# Editing a nanobody against Flavobacterium ParE

The target was the plasmid stabilization system protein ParE from Flavobacterium.

Target sequence: MKEFKLIISRKAENQIEEVFLNYNLISDKVADNFLIQLYNCFNSINKNPTIFQVFKTHFRQVPIKKYPYLVIYSIENKNTIIILSVFHTSRDPSKKLR

Starting nanobody: QVKLEESGGGLVQAGGSLRLSCAASERYPRYVDMAWFRQAPGAEREFVAVIEGDDGRAYYADSVKGRFTISRDNAKVTVYLQMNNLKREDTAVYFCAVLRLSGEYGVPEDYRYWGQGTQVTVSS

The two are predicted to dock like this:
């Protein structure tokens, strides 16, 4: 089975940093566990990128365990996954891609 | 926004040692890699060393292997560069930087945050 190249967009990177720093104000352990769950999510996507819920035709979403965030991604070309956004589940769904 | 501030530069004789420090304004996540680059007058920025955030593994440019050591104090959000057996060719402004989550170590454009730099001058 061919492994996908995973690329994190500038937007998603900014969102991840913001979320991490906000949790870090509360607890180093909560912030670190957020990253653990986030990277577990990335690994799940890389293992089987086509099994998760489709959003707006060709975008897909995966919830992050124990945190109120979704990972929004797309599959580009035959073998590239682009992490587009890390989106808070209580926010306006129209902003998942903005 | 994370800010980086380098310190520890100065004038040193060839064969001497210096220790550079890079302090970050916030604790970095465990997956963030941090690096040192340097820039001599009239040259492009050159990769020096990187320390990986998750297991602390380090990689070095060939020109500094065996002489320089990068290290990290996760509790103090500080990265260090111990420079031993300094040579005239090591004279440069030294910058610390934070790698993007999907970047390559030797590519300056793949770094998200940069310090202002600290001057190292090696006299013969």
């Amino acid at each position: 089975m061919k492994e996908f190249k995973l690329i994190i967009s500038r937007k998603a990177e900014n969102q991840i940093e913001e979320v991490f720093l906000n949790y870090n104000l509360i607890s180093d352990k909560v912030a670190d566990n957020f990253l653990i769950q986030l990277y577990n999510c990335f690994n799940s996507i890389n293992k089987n990128p086509t099994i998760f819920q489709v959003f707006k035709t060709h975008f897909r979403q995966v919830p992050i365990k124990k945190y109120p965030y979704l990972v929004i991604y797309s599959i580009e070309n035959k073998n590239t996954i682009i992490i587009l956004s890390v989106f808070h589940t209580s926010r306006d769904p129209s902003k998942k891609l903005r | 926004q994370v800010k980086l501030e380098e310190s520890g530069g100065g004038l040193v004789q060839a064969g001497g040692s210096l220790r550079l420090s890079c302090a970050a304004s916030e604790r970095y996540p465990r997956y963030v890699d941090m690096a040192w680059f340097r820039q001599a007058p009239g040259a492009e920025r050159e990769f020096v060393a990187v320390i990986e955030g998750d297991d602390g593994r380090a990689y070095y440019a060939d020109s500094v292997k065996g002489r320089f050591t990068i290290s990290r104090d996760n509790a103090k959000v500080t990265v260090y560069l111990q420079m031993n057996n300094l040579k005239r060719e090591d004279t440069a402004v030294y910058f610390c930087a934070v790698l993007r989550l999907s970047g390559e170590y030797g590519v300056p454009e793949d770094y998200r945050y940069w310090g202002q730099g600290t001057q190292v001058t090696v006299s013969s």

All structures and binding outcomes here were predicted by computation, and none came from an assay.

## Trial 1: p.Arg30Gln

The nanobody's Arg30 (numbered sequentially), in CDR1, only grazed target Leu35. The predicted effect of p.Arg30Gln on binding was strongly favorable, and the variant became the baseline, the design on which further edits were made.

Gln30 made no steady contact, but the loop's contacts shifted. Binder Tyr28 settled against target Glu17 and Phe20, binder Tyr31 traded target Tyr39 for Phe20, and binder Pro29 left target Phe20 and Leu35. The benefit probably came indirectly, through better seating of the tyrosines.

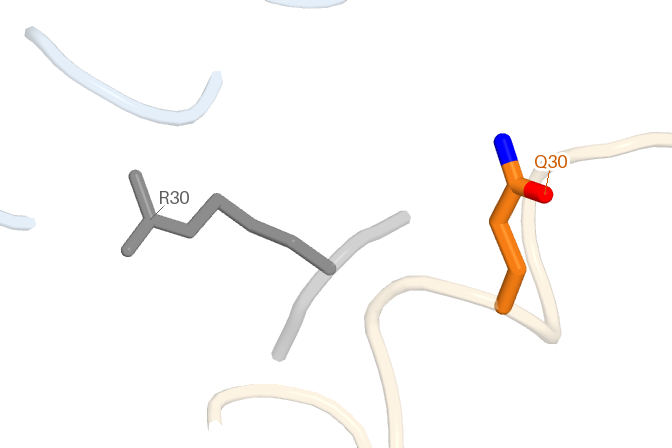
The p.Arg30Gln site, with the old binder laid onto the new pose, the old side chain gray and the new orange; target residues, blue in close-ups, are too distant to appear. Here and below, any dashes link polar atoms that lie close in one sampled model; the description keeps to bonds found in a majority of the models.

## Trial 2: p.Tyr28Trp/p.Tyr31Val/p.Ser102Arg

Binder Tyr28 touched target Glu17 and Phe20, while binder Tyr31 touched target Phe20 and Leu35 and hydrogen-bonded to Asp32. In CDR3, Ser102 touched target Ile7 and hydrogen-bonded to the Ile8 backbone. The computed call was far worse, so the baseline stayed.

The pose changed: Trp28 met target Tyr39, Val31 met target Leu6 and Ile8, and Arg102 paired with target Glu13 beside the like-charged Arg10. The replacements apparently could not support the earlier arrangement.

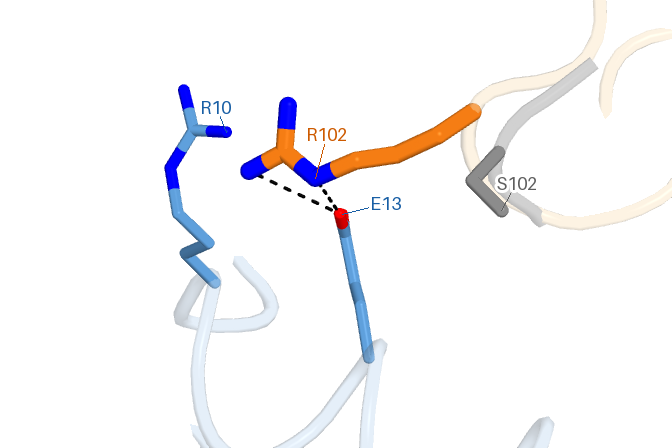
The p.Ser102Arg edit with target Arg10 and Glu13, the old binder laid onto the new pose.

## Trial 3: p.Pro29Phe/p.Gly53Trp/p.Glu109Ser

Pro29 in CDR1 and Gly53 in CDR2 had no steady contacts, and Glu109 in CDR3 brushed target Arg10. The variant showed better predicted binding and became the baseline.

Trp53 lay against target Tyr39, the Ser109 backbone hydrogen-bonded to target Arg10, and Phe29 grazed target Glu17. Binder Arg27 and Tyr28 gained target Phe20 and Leu35, respectively, although binder Arg100 lost its salt bridge to target Glu13. Extra aromatic packing plausibly helped, but no edit was isolated.

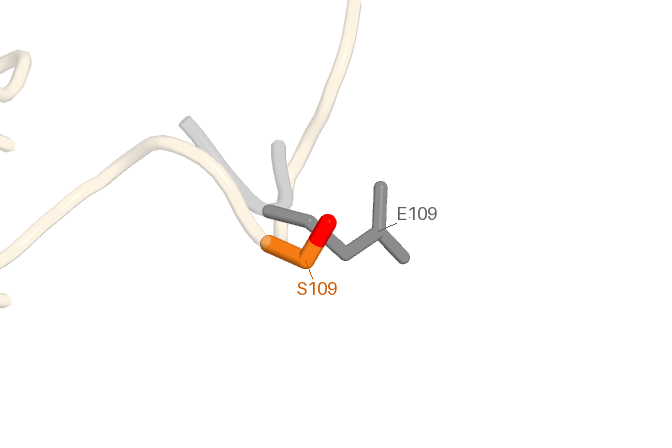
The p.Glu109Ser site, with no target residue near enough to draw.

## Trial 4: p.Tyr28Phe/p.Leu99Asn/p.Ser109Gly

Binder Tyr28 rested on target Glu17, Phe20 and Leu35. In CDR3, Leu99 skimmed target Glu13 and Ser109 bonded to target Arg10. These edits were predicted to weaken binding and were dropped.

Phe28 kept the ring's contacts and added target Ile16, but Asn99 and Gly109 held nothing steadily. Flexible glycine may have loosened the backbone that had engaged target Arg10.

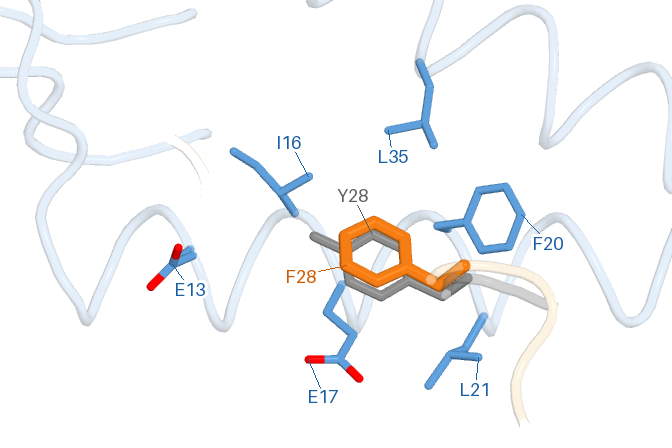
The p.Tyr28Phe edit among target Ile16, Glu17, Phe20 and Leu35.

## Trial 5: p.Asp55Glu

Asp55 in CDR2 had no steady target partner. With p.Asp55Glu, modelling suggested, binding would be about the same, and the baseline kept aspartate. Glu55 found no partner either, so lengthening this acidic side chain probably mattered little.

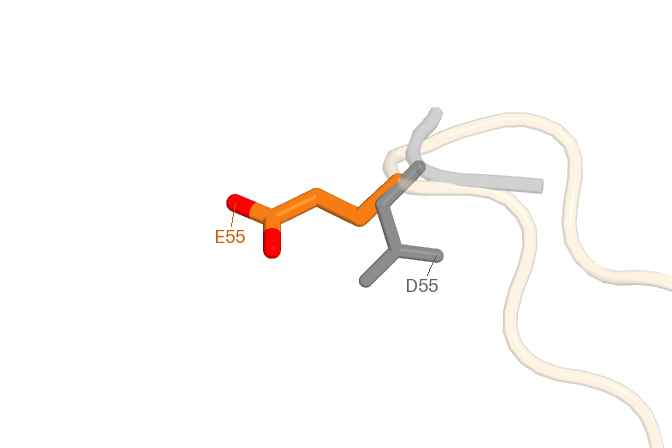
The p.Asp55Glu site, with no target residue close enough to show.

## Trial 6: p.Arg27Leu/p.Leu101Pro/p.Tyr113Ser

Arg27 in CDR1 formed salt bridges with target Asp28 and Asp32. In CDR3, Leu101 touched target Ile8 and bonded through its backbone to target Glu13, while Tyr113 hydrogen-bonded to target Glu17. Predicted binding after the edits was much weaker, and they were discarded.

No reliable pose emerged. Leucine cannot form salt bridges and proline lacks a backbone NH, so several anchors may have failed together.

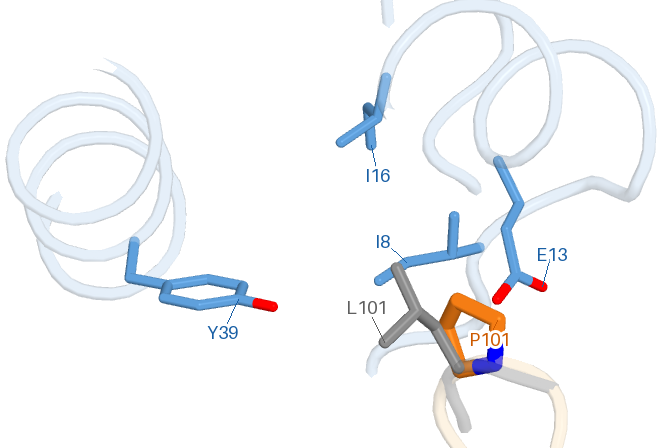
The p.Leu101Pro edit laid onto the earlier pose, near target Ile8, Glu13, Ile16 and Tyr39.

## Trial 7: p.Tyr28Arg/p.Ser109Asn/p.Tyr113Leu

Binder Tyr28 covered target Phe20 and Leu35, while binder Ser109 and Tyr113 bonded to target Arg10 and Glu17, respectively. The computed effect was severely detrimental, and the baseline stood.

The variant could not be placed with confidence. Charge beside a hydrophobic patch and loss of the Tyr113 hydroxyl were both plausible costs.

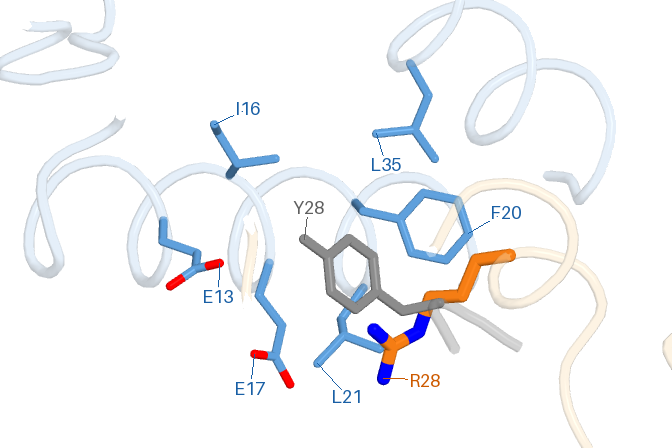
The p.Tyr28Arg edit beside target Glu17, Phe20 and Leu35.

## Trial 8: p.Tyr31Phe/p.Leu101Phe/p.Ser102Gly

Binder Tyr31 hydrogen-bonded to target Asp32, and binder Leu101 and Ser102 held target Ile8. The predicted call was much worse, and nothing was kept.

The binding geometry was uncertain. Removing hydroxyls may have cost hydrogen bonds, and Phe101 may have been too bulky.

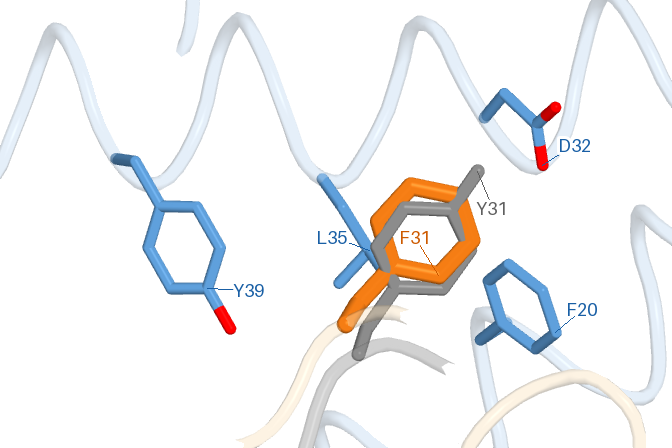
The p.Tyr31Phe edit with target Phe20, Asp32, Leu35 and Tyr39.

## Trial 9: p.Arg100Lys/p.Leu101Ile/p.Ser102Lys

These CDR3 neighbours all engaged target Ile8, with Arg100 and Ser102 hydrogen-bonding to its backbone. The variant showed far poorer modelled binding and was set aside.

No dependable pose was found. The fit against this target strand probably required particular shapes, which even conservative swaps can disturb, though lysine replacing the small Ser102 could have sufficed.

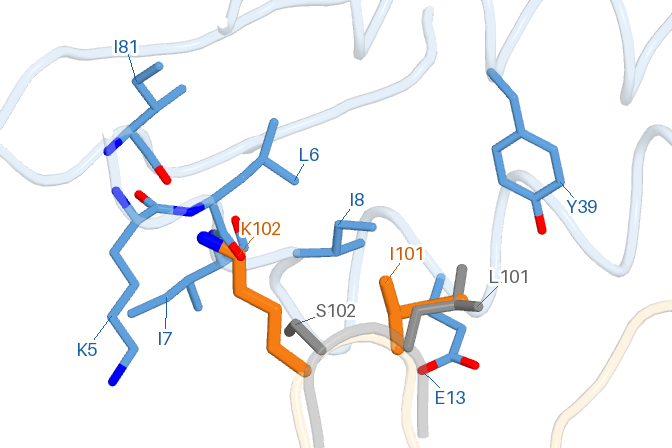
The p.Leu101Ile/p.Ser102Lys edits laid onto the earlier pose, near target Leu6, Ile7, Ile8 and Glu13.

## Trial 10: p.Tyr31Asp/p.Arg100Glu/p.Ser109Asp

Binder Tyr31 sat against target Phe20, Asp32 and Leu35, while binder Arg100 and Ser109 lay by target Arg10. The edits were predicted to weaken binding greatly and were not kept.

Although acids might have complemented target Arg10, no convincing pose resulted. Asp31 probably sacrificed ring packing and repelled target Asp32.

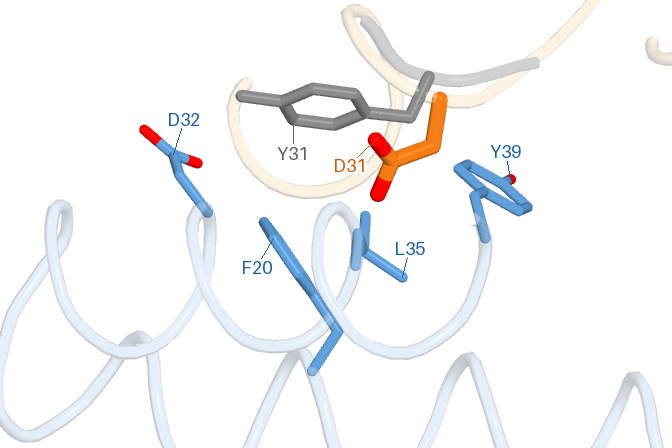
The p.Tyr31Asp edit laid onto the earlier pose, facing target Phe20, Asp32 and Leu35.

## Trial 11: p.Glu26Thr/p.Tyr28Phe/p.Tyr113Lys

Glu26 in CDR1 leaned on target Leu21 near the like-charged Glu17, which binder Tyr28 and Tyr113 both touched. With these edits, binding was expected to be compromised, so the baseline remained.

Phe28 again added target Ile16, but Thr26 only brushed target Leu21, Lys113 had no steady partner, and binder Ser109 lost target Arg10. Lysine's charge apparently did not replace tyrosine's packing and hydrogen bond at target Glu17.

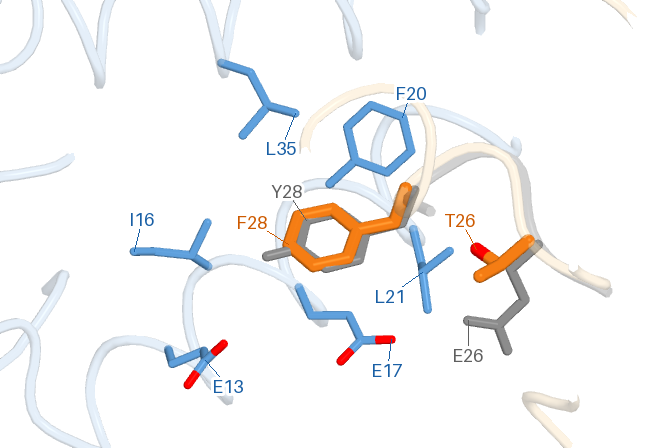
The p.Glu26Thr/p.Tyr28Phe edits with target Glu17, Phe20, Leu21 and Leu35.

## Trial 12: p.Phe29Lys/p.Ser102Met/p.Arg112Asn

Binder Phe29 grazed target Glu17, and binder Ser102 bonded to target Ile8. Arg112 in CDR3 salt-bridged target Glu13 and Glu17 and hydrogen-bonded to Asn14. Computed binding afterwards was far weaker, and the edits were dropped.

The pose was unresolved. Short, neutral Asn112 probably could not span the glutamates, and Met102 lacked serine's hydroxyl.

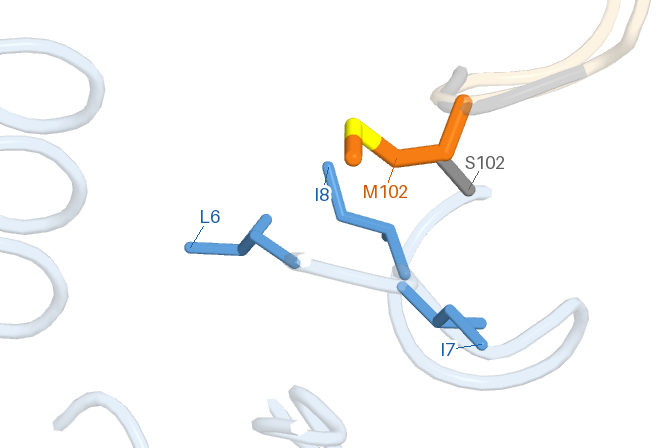
The p.Ser102Met edit laid onto the earlier pose, beside target Leu6, Ile7 and Ile8.

## Trial 13: p.Phe29Leu

Binder Phe29 made only glancing contact with target Glu17. The predicted effect of p.Phe29Leu was strongly detrimental, so phenylalanine stayed.

Leu29 had no steady contact. Binder Tyr31 lost target Phe20, and binder Arg100 exchanged its bond to target Ile8 for a salt bridge with Glu13. Position 29's own contacts did not explain the loss; the ring may have helped position the loops.

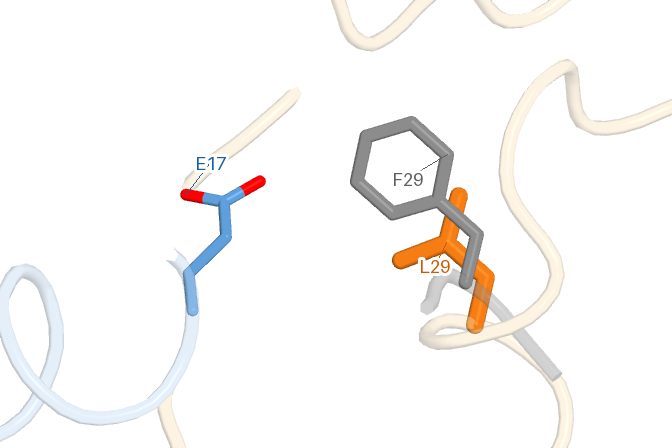
The p.Phe29Leu edit near target Glu17.

## Trial 14: p.Tyr28Asp/p.Trp53Ala/p.Arg112Asn

Binder Tyr28 contacted target Glu17, Phe20 and Leu35, binder Trp53 covered target Tyr39, and binder Arg112 paired with target Glu13 and Glu17. The modelled call was far worse, leaving the baseline in place.

No trustworthy pose formed. The edits likely stripped aromatic packing while making the binder more negative opposite an acidic helix.

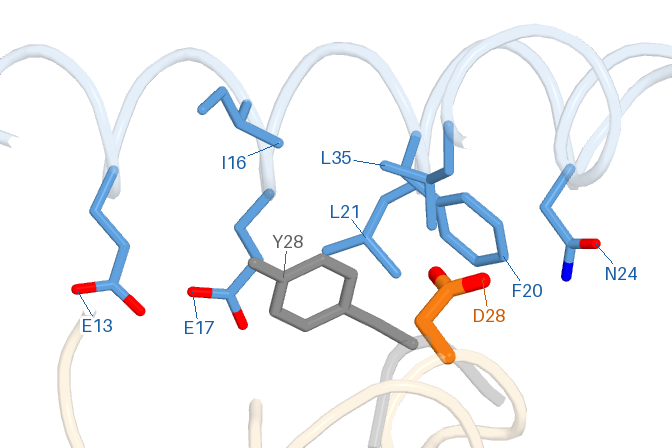
The p.Tyr28Asp edit laid onto the earlier pose, near target Glu13, Glu17, Phe20 and Leu35.

## Trial 15: p.Tyr31Met/p.Ser102Gln/p.Ser109Arg

Binder Tyr31, Ser102 and Ser109 hydrogen-bonded to target Asp32, Ile8 and Arg10, respectively. The variant showed much poorer predicted binding and was discarded.

Met31 preserved the packing and added a backbone bond to target Tyr39, Gln102 touched target Leu6 and Ile8, and Arg109 held nothing steadily. Losing the original hydrogen bonds, plus binder Arg112's salt bridge to target Glu13, probably outweighed the gains.

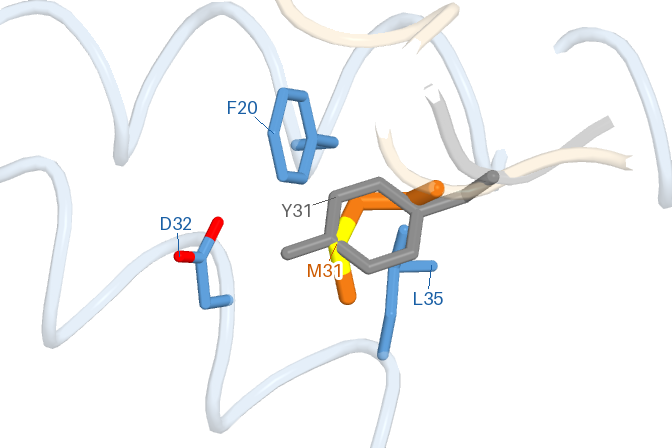
The p.Tyr31Met edit against target Phe20, Asp32 and Leu35.

## Trial 16: p.Arg27Lys

Binder Arg27 touched target Phe20, salt-bridged target Asp28 and Asp32, and hydrogen-bonded to target Asn24 and the Asp28 backbone. The edit was predicted to weaken binding, so arginine stayed.

Lys27 kept only the target Phe20 contact and Asp28 salt bridge. Charge alone seemed insufficient, presumably because arginine's broad guanidinium group can reach several partners at once.

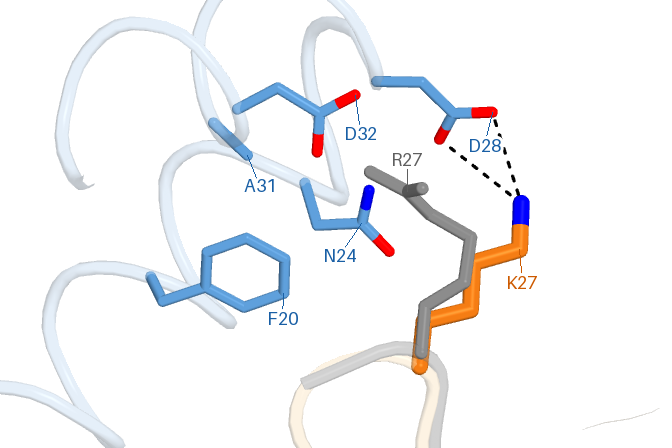
The p.Arg27Lys edit with target Phe20, Asn24, Asp28 and Asp32.

## Trial 17: p.Glu26Gly/p.Leu101Val/p.Ser109Asp

On the binder, Glu26 touched target Leu21, Leu101 touched target Ile8 and Glu13, and Ser109 bonded to target Arg10. With these edits, binding was expected to be badly compromised, and none was kept.

Gly26 lost contact, Val101 kept its backbone bond but stopped packing against target Glu13, and Asp109 merely grazed target Arg10. Binder Tyr28 also lost target Leu35. Small losses across both loops probably added up.

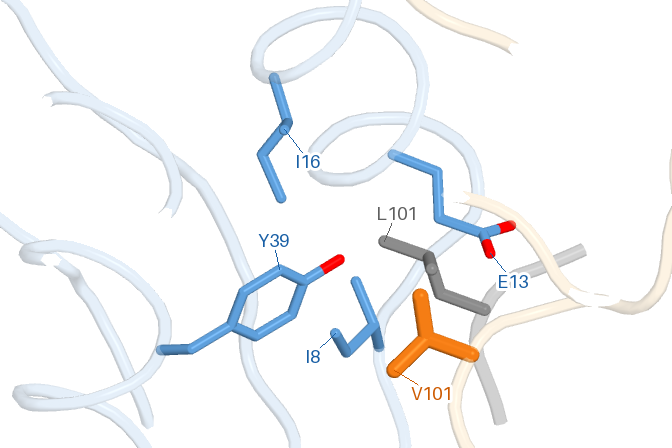
The p.Leu101Val edit among target Ile8, Glu13, Ile16 and Tyr39.

## Trial 18: p.Val32Asn/p.Met34Ile/p.Tyr105Ile

Val32 and Met34 in CDR1 and Tyr105 in CDR3 had no steady target contacts. Predicted binding after the edits was stronger, and they entered the baseline.

Only Asn32 reached the target, brushing its Glu13, while binder Glu26 no longer sat close to target Glu17. Reduced repulsion or better loop support may have helped, but the contacts explained little and singled out no edit.

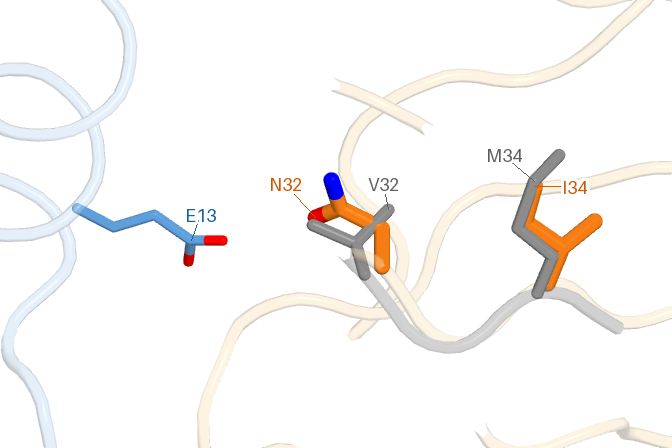
The p.Val32Asn/p.Met34Ile edits with target Glu13.

## The resulting design and what ParE wanted

The best design carried p.Pro29Phe/p.Arg30Gln/p.Val32Asn/p.Met34Ile/p.Gly53Trp/p.Tyr105Ile/p.Glu109Ser. It was predicted to bind far better than the start, with a confidently modelled interface.

Final sequence: QVKLEESGGGLVQAGGSLRLSCAASERYFQYNDIAWFRQAPGAEREFVAVIEWDDGRAYYADSVKGRFTISRDNAKVTVYLQMNNLKREDTAVYFCAVLRLSGEIGVPSDYRYWGQGTQVTVSS

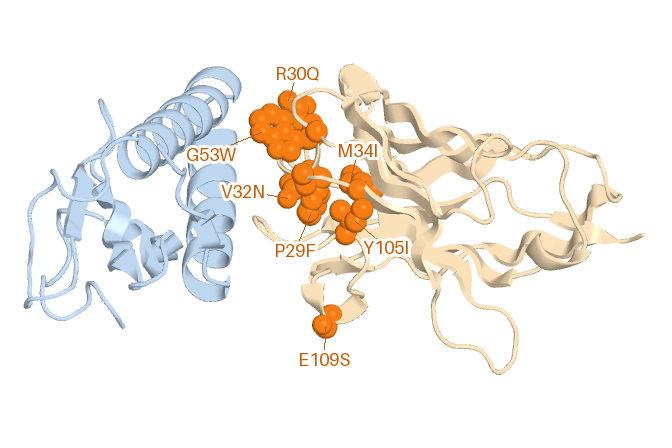
The whole final complex, with the target pale blue, the binder pale orange and side chains that differ from the start as orange spheres.

In CDR1, the predictions favored arginine at 27 for target Asn24, Asp28 and Asp32, and tyrosines at 28 and 31 over target Phe20 and Leu35. Binder Phe29 and Gln30 mattered despite scarcely touching ParE. In CDR2, the favored design placed a large aromatic, Trp53, against target Tyr39.

In CDR3, they favored Arg100, hydrophobic Leu101 and small, polar Ser102 along the target's Ile8 strand. Binder Arg112 and Tyr113 supplied charge and hydrogen bonds to the target's acidic Glu13 and Glu17 patch, while the binder's Ser109 backbone and Asp110 held target Arg10.

The predictions disfavored charges replacing the CDR1 tyrosines, reshaping binder positions 100 to 102, and giving up interface hydrogen bonds, although most of that evidence came from combined edits. Even the conservative p.Arg27Lys and p.Phe29Leu each weakened predicted binding on their own.